Designing a nanobody against a bacterial cysteine synthase family protein

How does a binder grip a surface whose side chains offer so little to hold? This site on a bacterial PLP-dependent cysteine synthase family protein is an alanine-rich helix bearing acidic residues, followed by a loop and a strand. A nanobody must reconcile charged groups, small nonpolar patches and exposed backbone.

Target sequence: MPLVTRVTDLIGRTPLFELAATSTGTRLLLKLEQFNPTGAAKIRMAREMVLDAERRGLLASGGHIIESTSGNTGLGLAVVAAERGYRFTAVVDHHACKDKLRAMRAMGAELVYVADDGDDNLATTAREDHAEAMAAARPDAYFTEQHNNDANAVGYYAVAEELLEDVERVDI

Starting nanobody: EVQLVESGGGLVQAGESLRLSCAASGSVSSNRARGWYRQPPGKQREGVAAISSSGTALYAESVKGRFAISKANAKNTVYLQMNSLRPEDTAVYYCKVYLRGVHYWGQGTQVTVSS

Folding the sequences together gives this model.
Amino acid sequence: MPLVTRVTDLIGRTPLFELAATSTGTRLLLKLEQFNPTGAAKIRMAREMVLDAERRGLLASGGHIIESTSGNTGLGLAVVAAERGYRFTAVVDHHACKDKLRAMRAMGAELVYVADDGDDNLATTAREDHAEAMAAARPDAYFTEQHNNDANAVGYYAVAEELLEDVERVDI
Amino acid sequence: EVQLVESGGGLVQAGESLRLSCAASGSVSSNRARGWYRQPPGKQREGVAAISSSGTALYAESVKGRFAISKANAKNTVYLQMNSLRPEDTAVYYCKVYLRGVHYWGQGTQVTVSS
Repeated sequence: MPLVTRVTDLIGRTPLFELAATSTGTRLLLKLEQFNPTGAAKIRMAREMVLDAERRGLLASGGHIIESTSGNTGLGLAVVAAERGYRFTAVVDHHACKDKLRAMRAMGAELVYVADDGDDNLATTAREDHAEAMAAARPDAYFTEQHNNDANAVGYYAVAEELLEDVERVDI
Repeated sequence: EVQLVESGGGLVQAGESLRLSCAASGSVSSNRARGWYRQPPGKQREGVAAISSSGTALYAESVKGRFAISKANAKNTVYLQMNSLRPEDTAVYYCKVYLRGVHYWGQGTQVTVSS
């Protein structure tokens, strides 16, 4: 097994597991995305959003990544930011899973809490609004805007490539 | 293209008030997030206040309770009301827009607060 020196080198190439096959040859296959660092597929898109920003010159060395997130995107961005030397702020509310918030903090993320009024739509809008204001307030900021970033979809292209490659090998 | 023009700077005495304006023109919507920065003499540029597209305001700790950011969408203009000014507020004040990952800066306006 090769020595790995970066956690992000472990992203992707997740196992394809055959759960069942019928007598007619129909197969049920599971792409096991829980094998990514952080335990979710979201780190694929988190890495791609950061790499895209770097390629476009929107994220300077030692820059500051901001995202409205209390979930797996935040975990993914925290890992990528720590590895690549960026500051990361997650704008969250108190609906977030405490274990995920602790994990983000442990990886060096700053957590900024916004008002929790109990309405999911209002809470999401408040977090995104706060993140937008923070990007305006900081000269080195890049707000990834996960729901408005084309790099999100690009981060998942490798899933399709892995599936095609793995299905071809199994059929042979 | 984004053009930002600050105005309203000047010389005032400590304890007085001043209002800065930043008019935006070009392809920027009046509902985009805006910020005010300042560069004190011999120091790095620092954030002062920001206002989101929906009107949420953020402030540096050093100006909370004294400064207020607001906007007039019809005029595509953002304001910084600076009350209870202190000599340490002396700086060149810059307006900024954040738009799709890019930071656009105004040319700056001088604020000098004498004791």

All structures and binding effects described here are computed, not measured. Numbering runs sequentially along each chain, without an antibody scheme. Every step mutates the binder and is compared with the parent sequence, the best design up to that point.

1. Is binding lost with S to K at position 53 and Y to S at position 98? In CDR2, S53 hydrogen-bonds to target E132. In CDR3, Y98 rests against target A135 and F143 and bonds to the F143 backbone. Yes, predicted binding falls sharply, and no reliable complex emerges. Two anchors change at once, so neither mutation can be singled out.

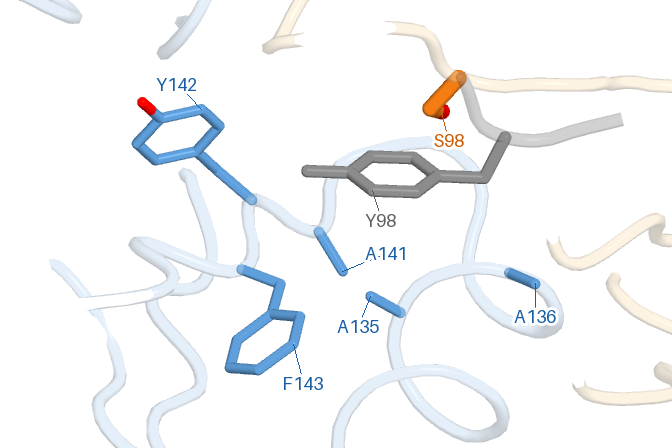
Y to S at position 98 near target A135 and F143, with the old side chain gray, the new one orange and target residues blue. In every panel, a dashed line is a polar contact in that particular model; the description keeps to bonds found in a majority of the models.

2. Does Y to L at position 98, alone, hurt or help? The tyrosine bridges the target's helix and strand through A135 and F143. It hurts predicted binding. Leucine keeps A135 but loses F143, and binder H103 leaves target P139, although binder V102 gains target L58. Leucine probably lacks the reach and the hydroxyl needed to hold the strand.

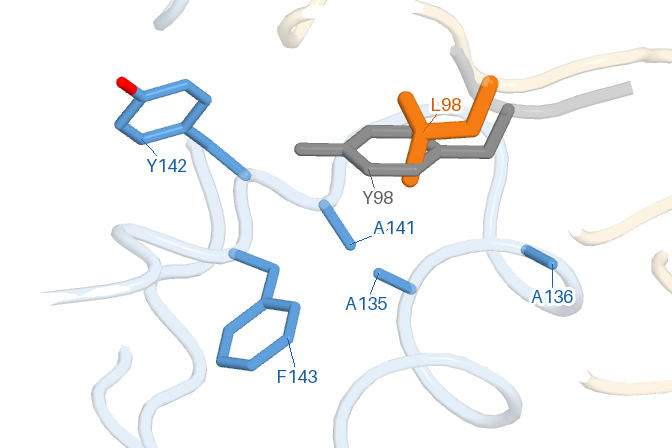
Y to L at position 98, with target A135 and F143.

3. Can T to Y at position 56 with G to M at position 101 be regarded as beneficial? T56 in CDR2 hydrogen-bonds to target D129, while G101 in CDR3 grazes target L58 and Y142. No, the pair is predicted to be highly detrimental. The model finds no dependable binding arrangement, perhaps because one or both larger side chains crowd the interface.

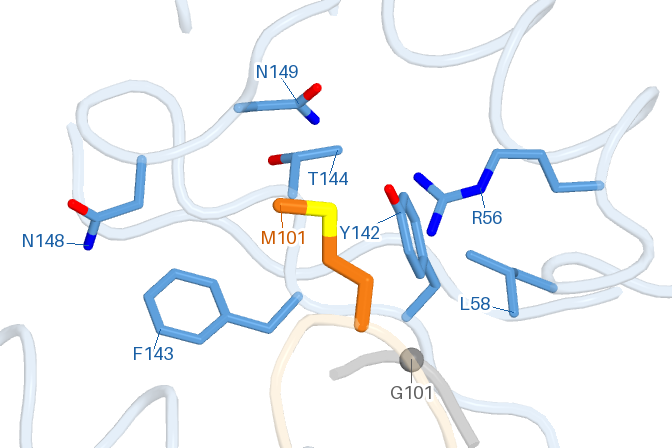
G to M at position 101, with target L58, Y142 and T144.

4. Does binding decline with S to G at position 54? This CDR2 serine hydrogen-bonds to target D129. No, predicted binding improves, and G54 enters the parent sequence. The bond to D129 now comes from the backbone. Glycine's flexibility may let the loop present a backbone NH to the carboxylate more comfortably.

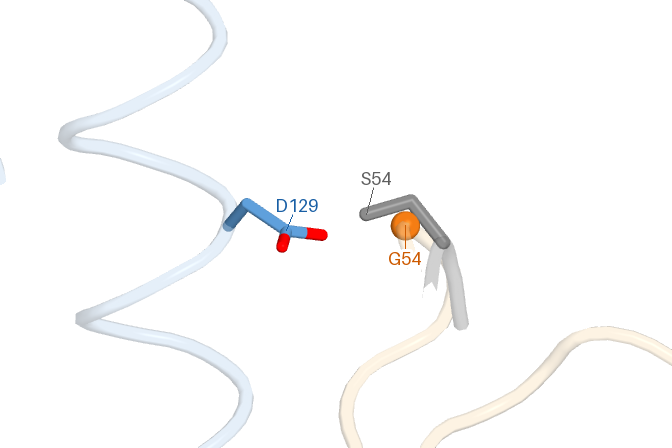
S to G at position 54, with target D129.

5. Does S to M at position 53 help or hurt? The serine bonds to target E132 through both side chain and backbone. Neither: predicted binding is about the same, and the parent sequence stays. Methionine keeps the backbone bond, binder R32 gains a salt bridge to E132, and Y98 meets target Y142. These gains may offset the missing hydroxyl.

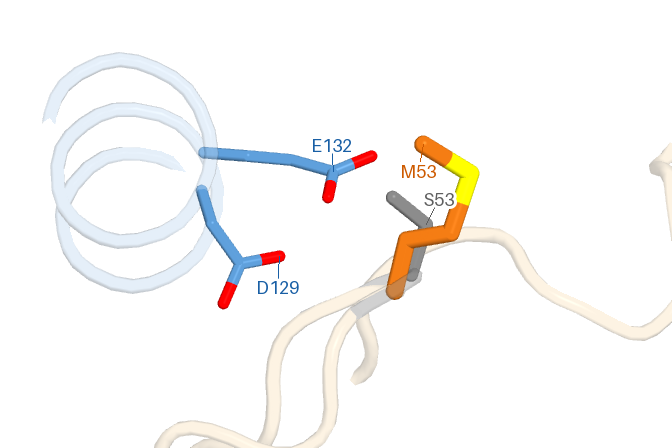
S to M at position 53, with target D129 and E132.

6. Is there a benefit in S to A at position 53 with G to F at position 101? S53 holds target E132, and G101 only skims target L58 and Y142. No, the computed effect is detrimental. Alanine retains just the backbone bond, while phenylalanine lies against target Y142, T144, E145 and N149. That added surface is partly polar and may suit a phenyl ring poorly, though either mutation could be responsible.

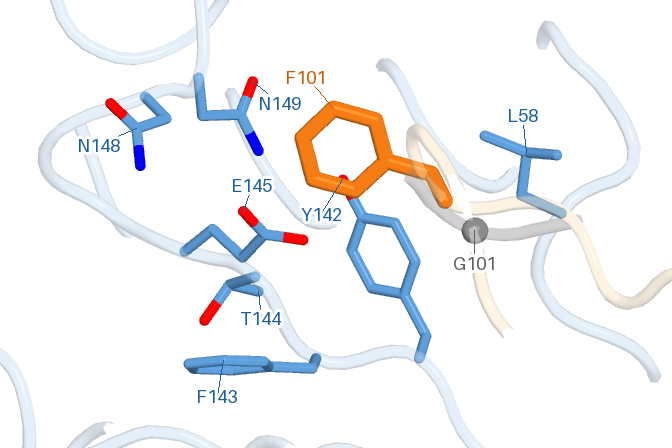
G to F at position 101, with target Y142, T144, E145 and N149.

7. Is binding lost with S to R at position 52 and R to Y at position 100? S52 in CDR2 bonds to target D129 and sits against A133. R100 in CDR3 brushes target L58 and E145. Yes, predicted binding drops steeply, with no trustworthy placement of the binder. Arginine complements an acidic helix in charge but may be too long for this pocket, though its effect is not isolated.

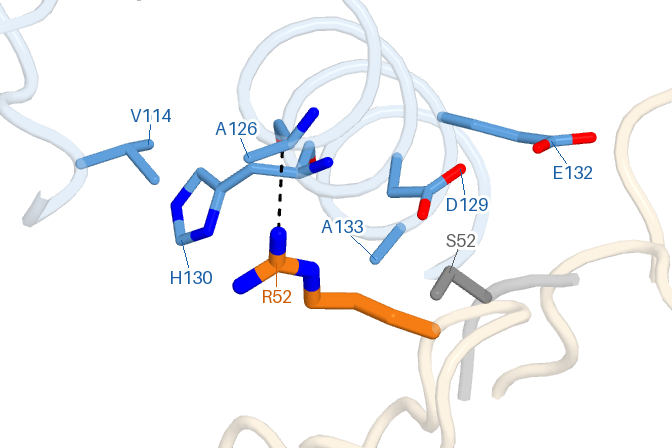
S to R at position 52, with target D129, E132 and A133.

8. Does H to W at position 103 hurt or help? This CDR3 histidine lies against target P139 and A141 and hydrogen-bonds to the backbone of both. It hurts predicted binding badly. Tryptophan shifts to target A135 and A136 and makes neither bond. The smaller ring, with its two nitrogens, probably matches this stretch of backbone better.

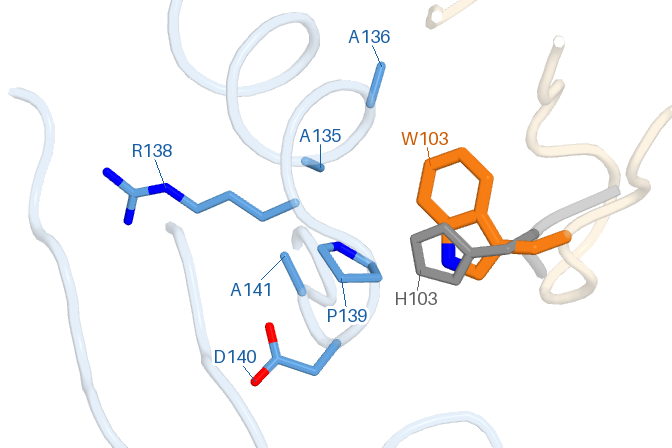
H to W at position 103, with target A135, A136, P139 and A141.

9. Can Y to H at position 98 be considered beneficial? The tyrosine contacts target A135 and F143, including the F143 backbone. No, it is predicted to be strongly detrimental. Histidine touches target Y142 and F143 but loses A135 and the hydrogen bond. H103 also lets go of target P139, and a new salt bridge from R32 to target E132 does not compensate. An aromatic ring alone seems insufficient.

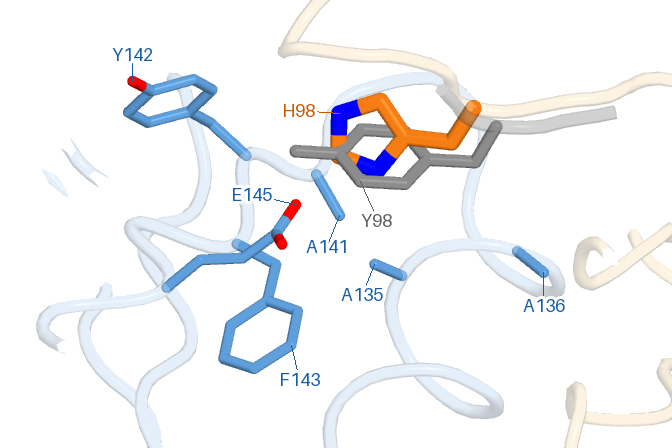
Y to H at position 98, with target A135, Y142 and F143.

10. Does binding suffer with R to I at position 32 and L to Y at position 58? R32 in CDR1 lightly touches target E132, and binder L58 in CDR2 rests on target A133 and M134. Yes, predicted binding declines greatly. Isoleucine finds no lasting contact, and tyrosine trades A133 for target A137. A poorer fit on the helix, the loss of positive charge near E132, or both could explain it.

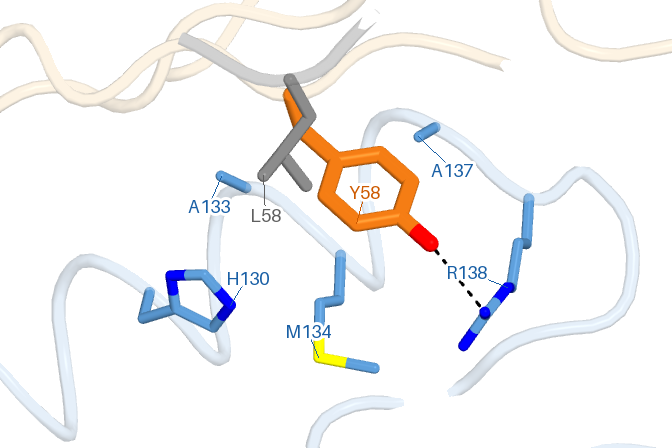
L to Y at binder position 58, with target A133, M134 and A137.

11. Do S to A at position 52 and V to W at position 102 hurt or help? S52 bonds to target D129 and contacts A133, while V102 in CDR3 just reaches target L58. They help predicted binding, and both are carried forward. Alanine nestles against target D129, E132 and A133, and tryptophan covers target L58. Binder G55 gains a backbone bond to D129 and T56 settles against it, although H103 loses its bond to target P139. A snugger CDR2 and more buried nonpolar surface may both contribute.

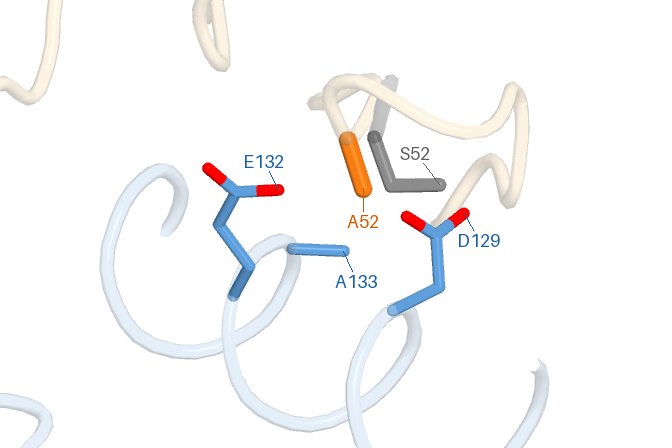
S to A at position 52, with target D129, E132 and A133.

12. Are R to K at position 32 and R to Y at position 34 beneficial? In CDR1, R32 now has no persistent target contact, and R34 grazes target A136. Yes, they are predicted to be beneficial, and both join the parent sequence. Lysine only brushes target E132, tyrosine only brushes A136, and framework W105 picks up target P139. Such faint contacts at the mutated positions do not explain the gain.

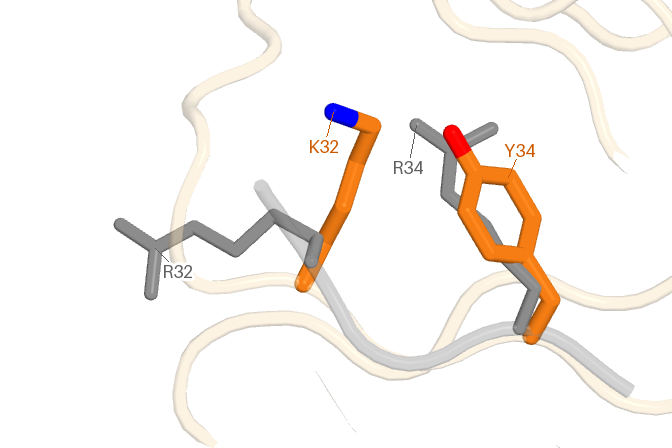
R to K at position 32 and R to Y at position 34, with no target residue close enough to draw.

13. Is binding lost with R to N at position 100? The arginine makes only glancing contact with target L58. No, predicted binding is essentially preserved, and the parent sequence is unchanged. Asparagine touches L58 just as lightly, suggesting that this peripheral position needs no positive charge.

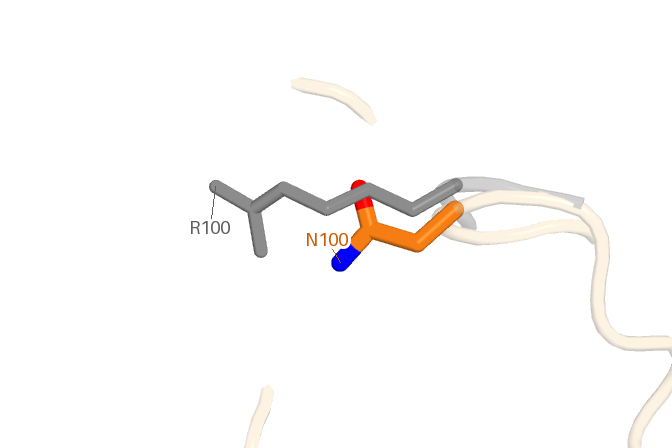
R to N at position 100, with no target residue close enough to draw.

14. Does Y to K at position 98 help or hurt? The tyrosine now lies against target A135, A136 and F143, still bonding to the F143 backbone. It hurts predicted binding severely. Lysine swaps these contacts for a salt bridge with target E145. Binder K96 loses its bonds to the backbone of target A135 and R138, and T56 leaves target H130. An exposed ion pair seems a poor substitute for a ring that may steady its neighbors.

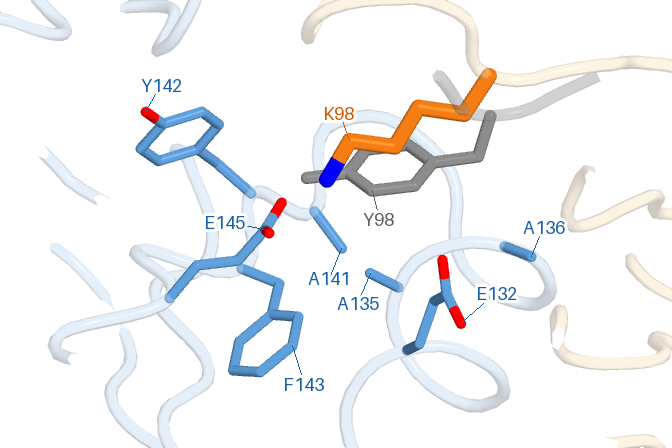
Y to K at position 98, with target A135, F143 and E145.

15. Can Y to T at position 98 with R to L at position 100 be regarded as beneficial? Y98 spans target A135, A136 and F143, while R100 skims target L58. No, the expected effect is detrimental. Threonine makes no stable contact and leucine remains marginal, while T56 loses target H130 and H103 loses target P139. Given the single mutations at 98, the missing tyrosine is the likelier cause.

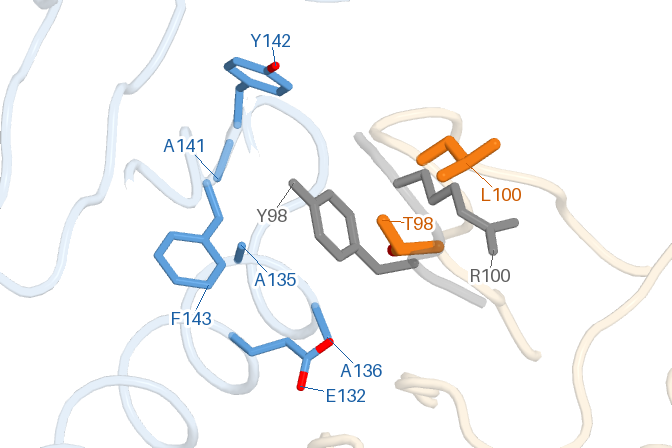
Y to T at position 98 and R to L at position 100, with target A135, A136 and F143.

16. Is binding lost with Y to R at position 34 and A to S at position 52, both returns to starting residues? Y34 grazes target A136, and A52 fits against target D129, E132 and A133. Yes, predicted binding declines. Serine regains its bond to D129 and H103 settles against target A141, but G55 loses D129 and T56 loses its packing on D129 and target H130. R34 remains a faint contact. The hydroxyl may disturb the loop's wider grip, though position 34 could also matter.

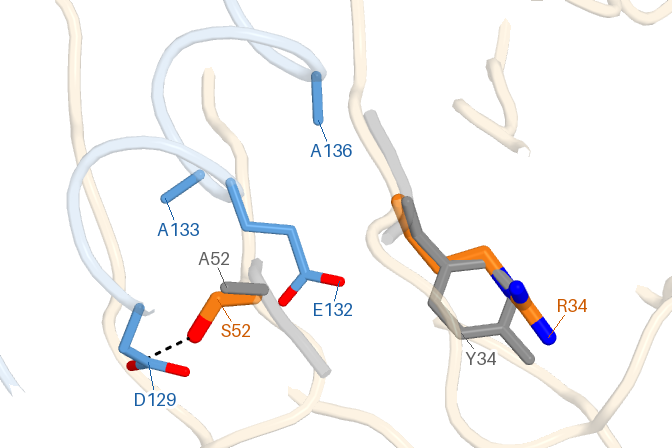
A to S at position 52 and Y to R at position 34, with target D129, E132, A133 and A136.

The best design overall comes from step 12 and carries K32, Y34, A52, G54 and W102. It is predicted to bind far better than the start, with a confidently modelled interface.

Final nanobody: EVQLVESGGGLVQAGESLRLSCAASGSVSSNKAYGWYRQPPGKQREGVAAIASGGTALYAESVKGRFAISKANAKNTVYLQMNSLRPEDTAVYYCKVYLRGWHYWGQGTQVTVSS

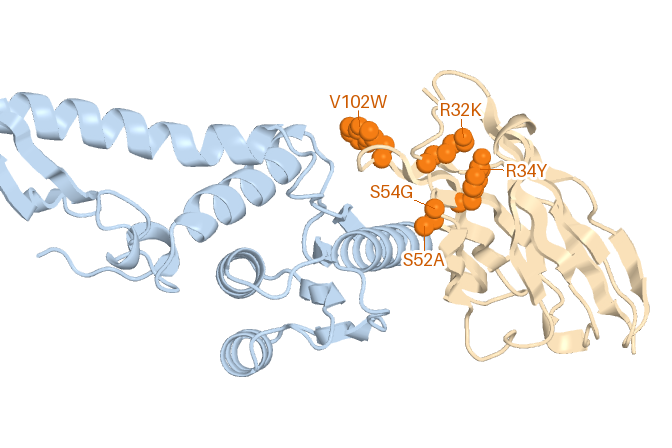
The whole final complex, with the target pale blue, the binder pale orange and side chains that differ from the start as orange spheres.

What does this target want from a binder? On the acidic part of the helix, the predictions favor a compact CDR2. Binder G54, G55 and T56 hydrogen-bond to target D129, S53 bonds to target E132, and binder A33, A50, A52 and L58 supply modest nonpolar side chains that fit the helix.

Farther along, the predictions favor polar groups that reach the target's backbone. Binder Y37 and K96 hold the helix end, H103 bonds to target A141, and Y98 combines ring packing with a bond to target F143. No replacement tried at 98 or 103 matches the original, while Y37 and K96 go untested. At the rim, W102 covers target G57 and L58 and W105 covers target P139, whereas position 100 accepts arginine or asparagine. A52, W102, K32 and Y34 are supported only through paired mutations.

The predictions argue against trading backbone hydrogen bonds for bulk or for a salt bridge. They also counsel caution with large residues at binder positions 52, 56, 58 and 101, each of which fares poorly, though always alongside a second mutation.